# Antibody Fv design against a Nif11 domain-containing protein

Target, a Nif11 domain-containing protein: MITRDTLASQLRDYLQRRITRAALVDWAEHAMMDEEFDNQDFETIREITGRLGLADVREFGLTWEDFEGYLSRLGYRAKVDVVQAS

Starting Fv, numbered sequentially along its heavy (H:) and light (L:) chains: VH: QVQLLESGAELARPGASVKLSCKASGYTVTSYLLQWVRQRPGQGLEWIGAIIPSSGATRYSQKFKGKATLTADTSSSTASMQLSSLASEDSAVYYCARRAYPMVYWGQGTSVTVSS VL: DIQMTQSPSSLSASLGGKVTITCKANQDILNFLAWYQHKPGKGPRLLIYYSSKLKSGISSRFSGSGSGRDYSFSISNLEPEDAATYYCLQYLTEPFTFGGGTKLEIK

Structure prediction before any mutation:
């Protein structure tokens, strides 16, 4: 089942570079085809998941602002720390 | 950019089978869903089904179960649809399309003509 | 299966004018509706998705609205290139189903 939390975890893992864009797209495509979506927030979760399935398409590439917006709609905030490379 | 190149026109006799292909180019990732749609002469568009090439998972409209068989070859970035037991009502233009709901990129279409 | 009733089936309009096409579903499709432009010899072109969202790179002369079962699509400031057949698509539930199409002529 796809919930606001499982979707937010995929977005976080991509932004933290734990999964690739290709893996995010693959996950989204499988979710849209084979998974059930939580009735809570169904429209939002399904819309975002479907949009992630286009993330590897040039005209649909996602910006930081897009990801920040998606996380906000799911009830999350993104915070970026800039650290000195050593 | 993504391009979907479909195989060439097919002429077939009733009862035969044809295999249509759809090759993705400009992008080598095999984790995208491909869908198939047809248009019969003078008719609207009909959704046939979909395949995820990475897993081979398929979904079909009930109307096309037993008529269409979807396969994919990830090494060549090619999806295929076999149409079996062809009849005159199977004469149509067949499109493949790159998924994300809804379909965004479409092939140019493959004409299939079934004649006696 | 979800059935889509699209109207009108054909339409003629003047350059610079505006047209509106409608699709009605036989059940709530929760805004999972797209609009396509189709010209002979080419694959369909996505214009609008999720009822009202304009695909990147598509002119803002195209617009969509609606909810529930009732959806509308409009083209403003008509140009000669807008002559085509337009289809709605519901993509909430498989099998995905298209409206019957609207053939637009520009006179």
């Amino acid at each position: 089942m796809i919930t606001r939390d499982t979707l937010a975890s995929q977005l976080r893992d991509y932004l933290q570079r734990r999964i690739t864009r290709a893996a995010l797209v693959d996950w989204a495509e499988h979710a849209m085809m084979d998974e059930e979506f939580d009735n809570q927030d169904f429209e939002t979760i399904r819309e975002i998941t479907g949009r992630l399935g286009l993330a590897d398409v040039r005209e649909f590439g996602l910006t930081w602002e897009d990801f920040e917006g998606y996380l906000s709609r799911l009830g999350y905030r993104a915070k970026v720390d800039v650290v000195q490379a050593s | 950019q993504v391009q979907l190149l479909e195989s060439g026109a097919e002429l077939a006799r009733p009862g035969a089978s044809v295999k249509l292909s759809c090759k993705a180019s400009g992008y080598t990732v095999t984790s995208y869903l491909l869908q198939w749609v047809r248009q019969r002469p003078g008719q609207g568009l009909e959704w046939i089904g979909a395949i995820i090439p990475s897993s081979g998972a398929t979904r079909y409209s009930q109307k096309f179960k037993g008529k269409a068989t979807l396969t994919a070859d990830t090494s060549s970035s090619t999806a295929s649809m076999q149409l079996s037991s062809l009849a005159s009502e199977d004469s149509a233009v067949y499109y493949c399309a790159r998924r994300a709901y809804p379909m965004v990129y479409w092939g140019q279409g493959t004409s299939v003509t079934v004649s006696s | 299966d979800i059935q889509m009733t699209q109207s009108p089936s054909s339409l003629s309009a003047s350059l610079g004018g505006k047209v509106t096409i409608t699709c009605k579903a036989n059940q709530d499709i929760l805004n999972f509706l797209a609009w396509y432009q189709h010209k002979p010899g080419k694959g369909p072109r996505l214009l609008i998705y999720y009822s009202s969202k304009l695909k990147s790179g598509i002119s803002s002369r195209f617009s969509g609205s609606g909810s529930g079962r009732d959806y509308s699509f409009s083209i403003s400031n008509l140009e000669p290139e807008d002559a085509a057949t337009y289809y709605c698509l519901q993509y909430l539930t498989e099998p995905f189903t298209f409206g019957g199409g609207t053939k637009l002529e520009i006179k």

All structures and outcomes here come from computed predictions of the interface, and no affinity is measured.

## Light-chain loops and CDR-H1

In round 1, the L:Y91Q variant shows better predicted binding and becomes the current lead. This CDR-L3 position hydrogen-bonds to target Arg46 through its backbone, whichever side chain it carries. Elsewhere, H:Ala100 gains contacts with target Glu29 and Met32, while H:Gln1 loses a hydrogen bond to target Arg58 and H:Arg98 loses salt bridges to target Glu29 and Asp56. The benefit may be indirect, through a shift in how the Fv sits.

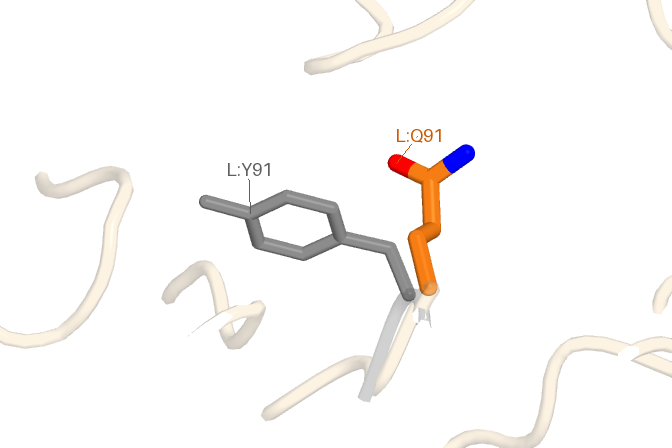
L:Y91Q is shown with the old side chain gray and the new one orange; target residues, blue in close-ups, are too distant to appear here. Only one of the repeated predictions is pictured each time, with dashes for its possible hydrogen bonds; the description keeps to bonds found in a majority of the models.

With L:S56N in round 2, the predicted affinity for the target rises, and the swap is kept. Both serine and asparagine at this CDR-L2 position rest against target Glu59. H:Pro102 gains a nonpolar contact with target Leu54, which may contribute.

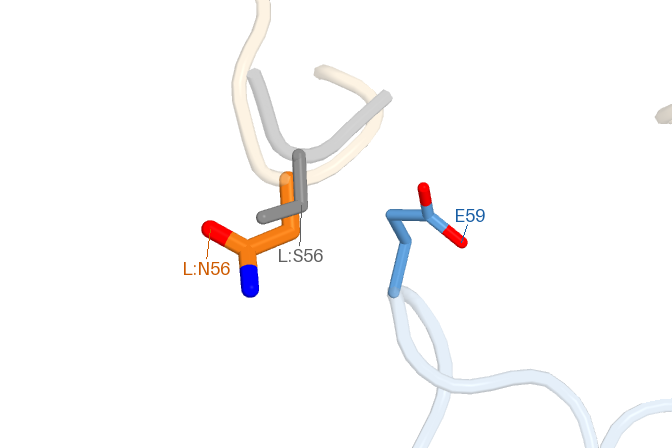
L:S56N is shown with target Glu59.

Round 3 tests H:Y32T, and the predicted outcome is a gain of affinity. In CDR-H1, tyrosine only grazes target Glu29, whereas threonine packs against it, suggesting that the smaller residue fits more closely. L:Tyr50 gains a hydrogen bond to target Glu47, and H:Arg59 loses one to the backbone of target Met33. The swap is carried forward.

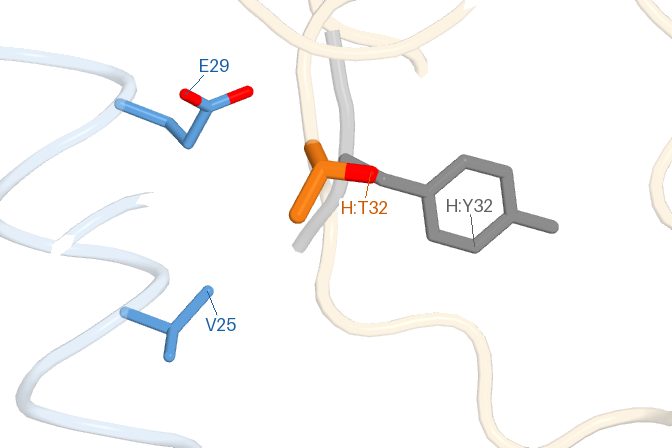
H:Y32T is shown with target Val25 and Glu29.

In round 4, the H:Y27T/L:Y50H variant shows better modelled binding, and both swaps join the current lead. Position H:27 in CDR-H1 has no stable target contact before or after. In CDR-L2, histidine keeps tyrosine's hydrogen bond and packing with target Glu47 but gives up both with Glu43. H:Ser31 gains a hydrogen bond to target Asp26, and H:Tyr101 gains packing against target Met32. Neither swap can be credited alone.

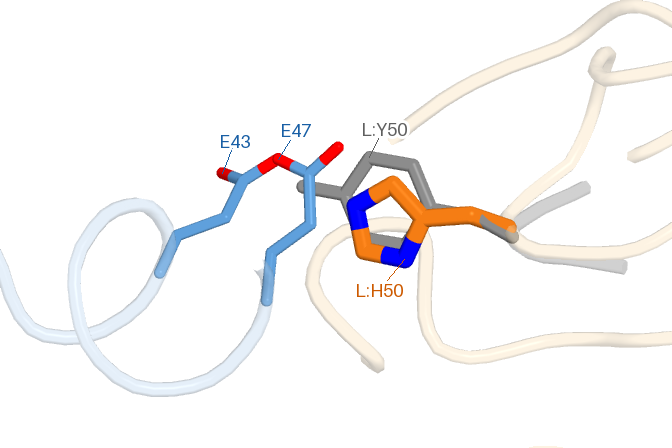
L:Y50H is shown with target Glu43 and Glu47.

## Contacts along the target's helices and loop

With H:S54R/H:Y101I in round 5, the predicted affinity falls, so the current lead stands. In CDR-H2, serine merely brushes target His30, and arginine brushes His30 and Asp26 without forming a salt bridge. In CDR-H3, isoleucine meets target Met32 as tyrosine does. H:Arg59 regains its bond to target Met33, but H:Pro102 loses target Leu54. This round cannot separate the two swaps.

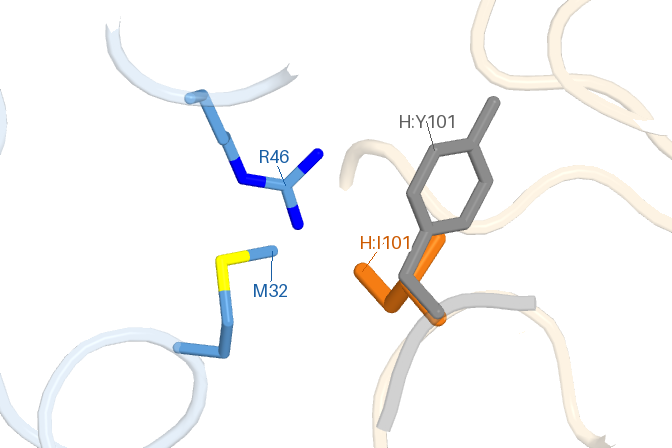
H:Y101I is shown with target Met32 and Arg46.

Round 6 tests H:I52V/L:L30F, and the predicted outcome is a loss of affinity. Valine in CDR-H2 still meets target His30 and Met33, though with one carbon fewer. In CDR-L1, leucine lies against target Phe42 and Glu43, while phenylalanine retains only Glu43. Reduced nonpolar contact at either site could be responsible, and the pair is dropped.

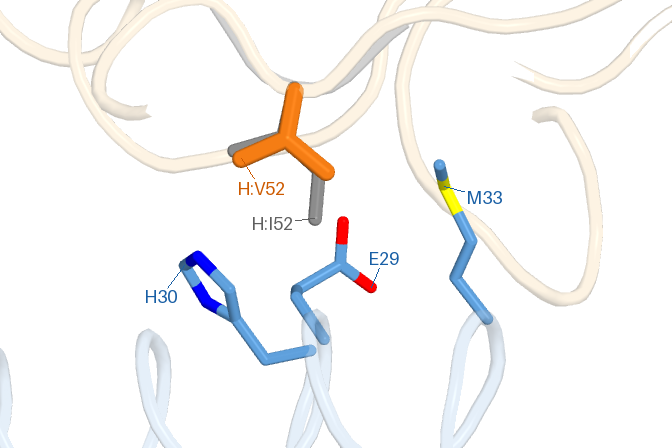
H:I52V is shown with target Glu29, His30 and Met33.

In round 7, the L:L30M variant shows essentially unchanged predicted binding. Methionine preserves leucine's packing against target Phe42 and Glu43, so a flexible nonpolar side chain of similar size appears to serve equally well. The current lead retains leucine.

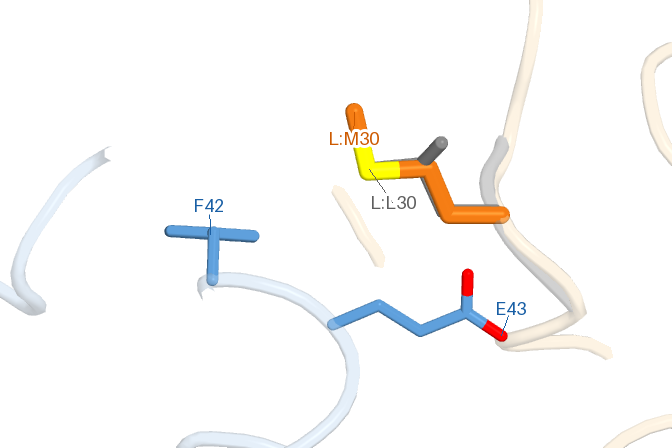
L:L30M is shown with target Phe42 and Glu43.

With L:Y49H/L:L92K in round 8, the computed affinity stays about where it was, and neither swap is kept. Histidine at framework position L:49 maintains the ring contact with target Phe60. Lysine in CDR-L3 still lies against target Phe42, plausibly through its hydrocarbon stem, but the backbone hydrogen bond to target Arg46 disappears. So does the bond from H:Ser31 to target Asp26.

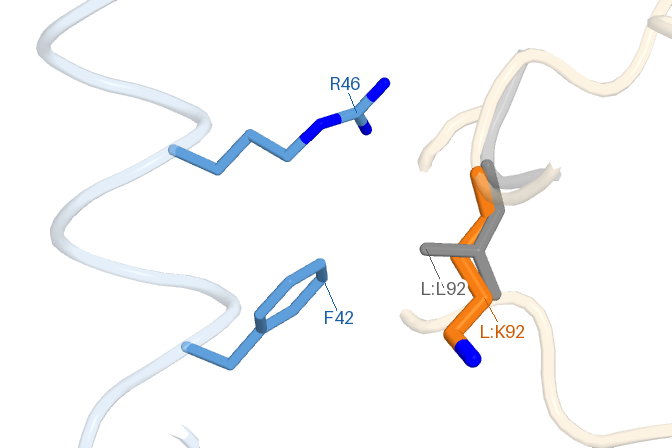
L:L92K is shown with target Phe42 and Arg46.

Round 9 tests L:N56H, and the prediction is no appreciable change in affinity. Histidine sits against target Glu59 just as asparagine does, suggesting that either polar side chain can supply this loop contact. Asparagine stays.

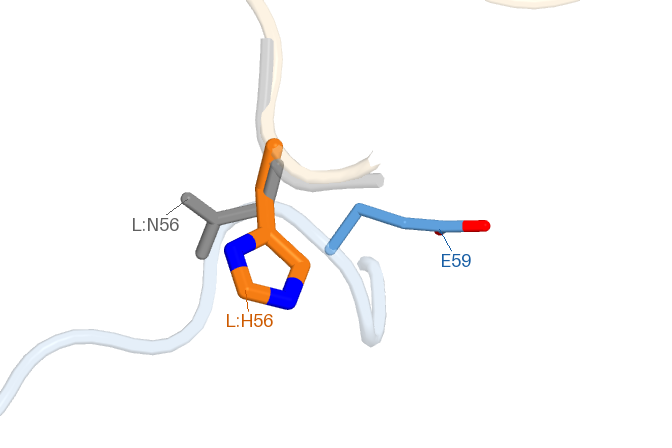
L:N56H is shown with target Glu59.

## Heavy-chain loops around target Glu29, Met33 and Asp56

In round 10, the H:L33Y variant shows poorer predicted binding and is set aside. The backbone hydrogen bond from this CDR-H1 position to target Glu29 survives, but packing moves from target Glu29 and Met33 to Met32 and Met33. H:Ser31 also loses its bond to target Asp26. The bulkier ring may displace a loop that sits well with leucine.

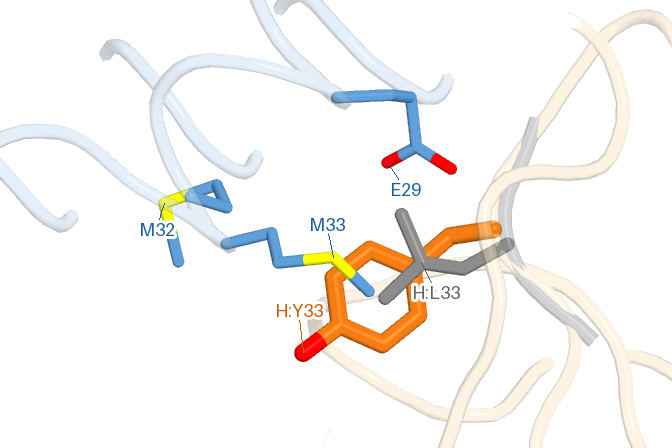
H:L33Y is shown with target Glu29, Met32 and Met33.

With H:T58I in round 11, the predicted affinity holds roughly level. Both residues at this CDR-H2 position only skim target Met33, so the added hydrophobic surface probably goes unused. H:Ser55 gains a hydrogen bond to target His30 and H:Ala57 meets target Met33, without evident benefit. The swap is not adopted.

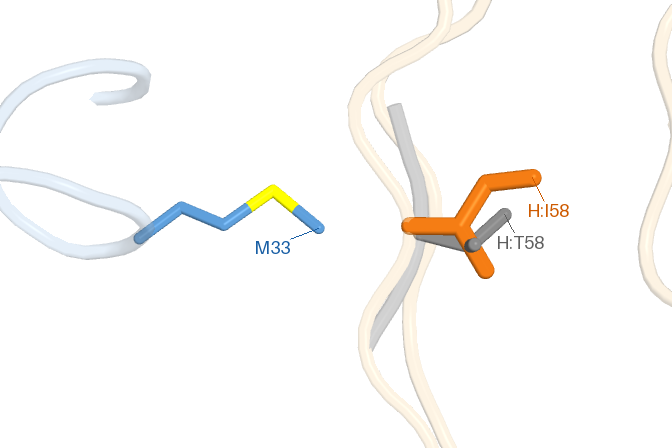
H:T58I is shown with target Met33.

Round 12 tests H:R99E, and the predicted outcome is a large loss of affinity. In the current lead, this CDR-H3 arginine forms a salt bridge with target Asp56, hydrogen-bonds to the backbone of Gly53, and packs against Glu29 and Leu54. Glutamate touches target Leu54 and Val57 but loses both polar links and puts a negative charge near Glu29 and Asp56, making repulsion a likely cause.

H:Thr32 and H:Ala100 also lose contacts with target Glu29, as does H:Pro102 with target Leu54. New CDR-H2 contacts with target Asp26, Glu29 and His30 do not compensate, and arginine stays.

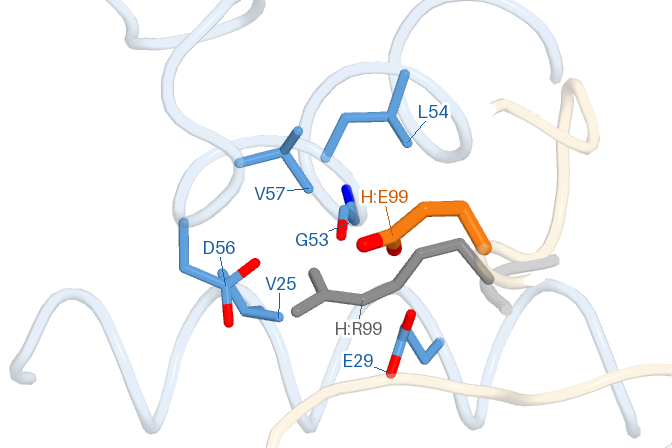
H:R99E is shown with target Val25, Glu29, Gly53, Leu54, Asp56 and Val57.

In round 13, the H:Y101I variant shows poorer modelled binding and is discarded. Both side chains pack against target Met32, so the contacts do not explain the drop, although a flat ring may cover methionine better than a branched chain. This swap could account for the loss in round 5, leaving the effect of H:S54R unknown.

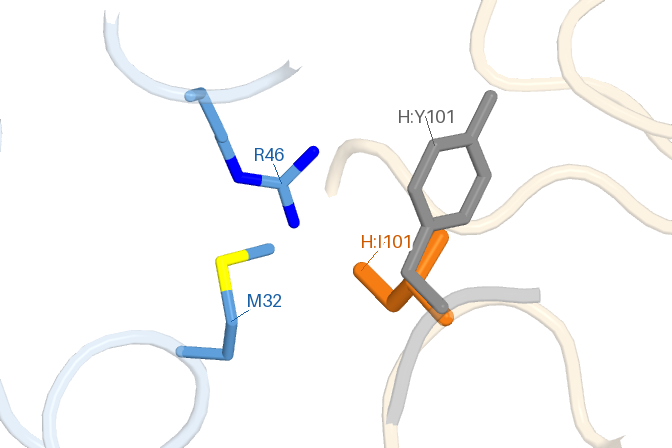
H:Y101I is shown with target Met32 and Arg46.

With H:S55N in round 14, the expected affinity remains about the same. Serine and asparagine both make only glancing contact with target His30, consistent with a peripheral role for this CDR-H2 position. The current lead keeps serine.

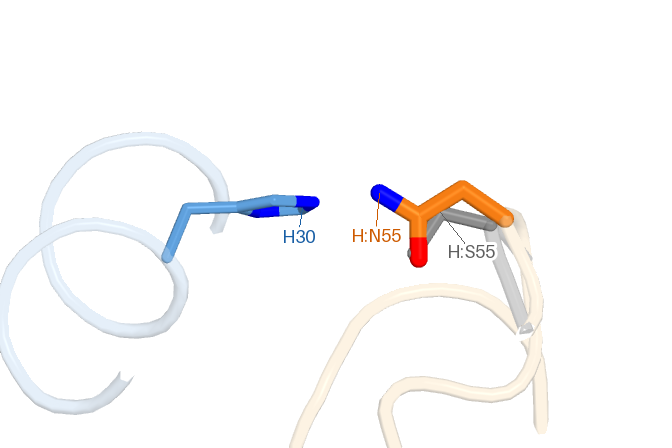
H:S55N is shown with target His30.

Round 15 tests H:I52T, and the prediction is a loss of affinity. Isoleucine packs against target His30 and Met33, whereas the smaller, polar threonine scarcely reaches Met33 and Asp34. H:Leu33 loses its packing with target Glu29, though H:Arg59 regains its bond to target Met33. The site appears to favor nonpolar bulk, which also fits the valine variant of round 6. Isoleucine is retained.

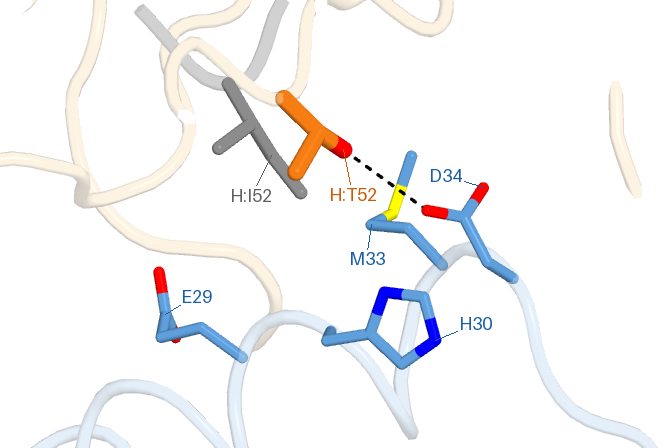
H:I52T is shown with target Glu29, His30, Met33 and Asp34.

In round 16, the H:A50G variant shows much the same predicted binding and is not taken up. Alanine and glycine at this CDR-H2 position are both at the edge of contact with target Met33, so the methyl group seems to add little. H:Ala57 gains packing with target Met33 while H:Leu33 loses it with target Glu29.

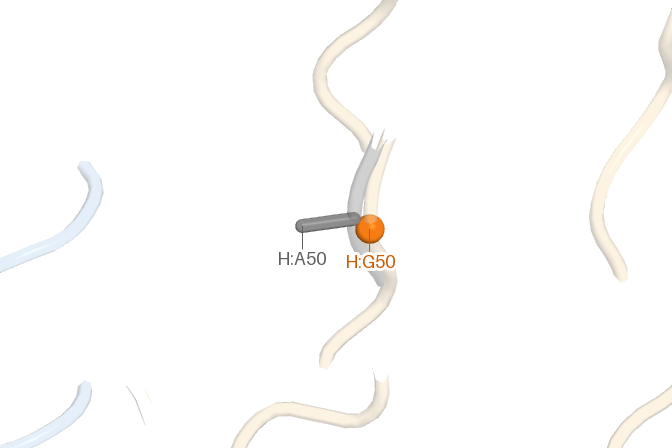
H:A50G is shown with no target residue near enough to draw.

With H:R99Y in round 17, the predicted affinity falls, and the current lead stands. Tyrosine packs against target Leu54, Asp56 and Val57 and hydrogen-bonds to Asp56, but lacks arginine's salt bridge, Gly53 bond and Glu29 contact. H:Ser55 engages target His30, while H:Thr32 loses target Glu29 and L:Lys55 loses target Glu59. The decline is smaller than with glutamate, suggesting that this acidic patch prefers a positive side chain to a neutral one, and a neutral one to a negative one.

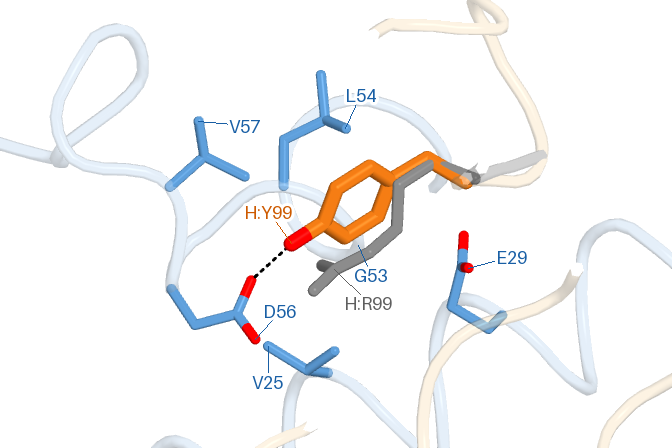
H:R99Y is shown with target Val25, Glu29, Gly53, Leu54, Asp56 and Val57.

## The interface as a whole

The best design is the lead from round 4, carrying H:Y27T/H:Y32T/L:Y50H/L:S56N/L:Y91Q. Its predicted binding is far better than that of the starting Fv, and its interface is modelled with confidence.

Final Fv: VH: QVQLLESGAELARPGASVKLSCKASGTTVTSTLLQWVRQRPGQGLEWIGAIIPSSGATRYSQKFKGKATLTADTSSSTASMQLSSLASEDSAVYYCARRAYPMVYWGQGTSVTVSS VL: DIQMTQSPSSLSASLGGKVTITCKANQDILNFLAWYQHKPGKGPRLLIYHSSKLKNGISSRFSGSGSGRDYSFSISNLEPEDAATYYCLQQLTEPFTFGGGTKLEIK

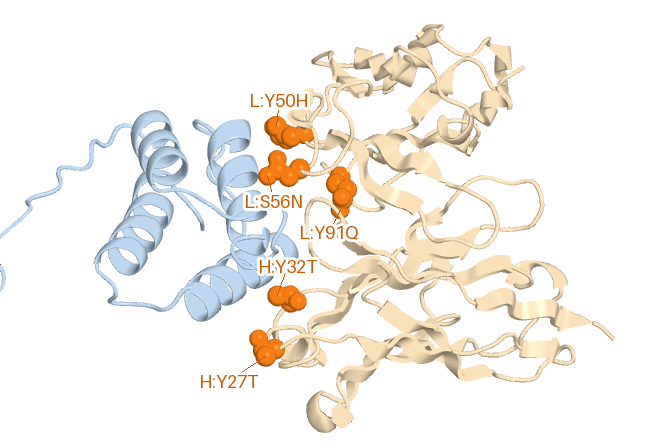
The final complex is shown with the target pale blue, the binder pale orange and the side chains that differ from the start as orange spheres.

The predictions favor arginine at H:99, facing target Glu29 and Asp56, together with nonpolar packing on the helix that bears target Met32 and Met33. That packing is best supplied, among the residues tried, by leucine at H:33, isoleucine at H:52 and tyrosine at H:101, with a compact threonine at H:32 beside target Glu29. H:Pro102, H:Val104 and H:Tyr105 cover target Leu54, Val57 and Phe60, although no swap tests them.

On the light chain, the predictions favor glutamine over tyrosine at L:91, asparagine or histidine at L:56 against target Glu59, and leucine or methionine at L:30 against target Phe42. L:His50 and L:Lys53 give target Glu47 a hydrogen bond and a salt bridge, though neither contribution is isolated.

The swaps tried at the lightly contacting H:50, H:55 and H:58 make little predicted difference. The changes to avoid are a bulky ring at H:33, a small polar residue at H:52, isoleucine in place of the ring at H:101, and loss of the positive charge at H:99, above all its reversal.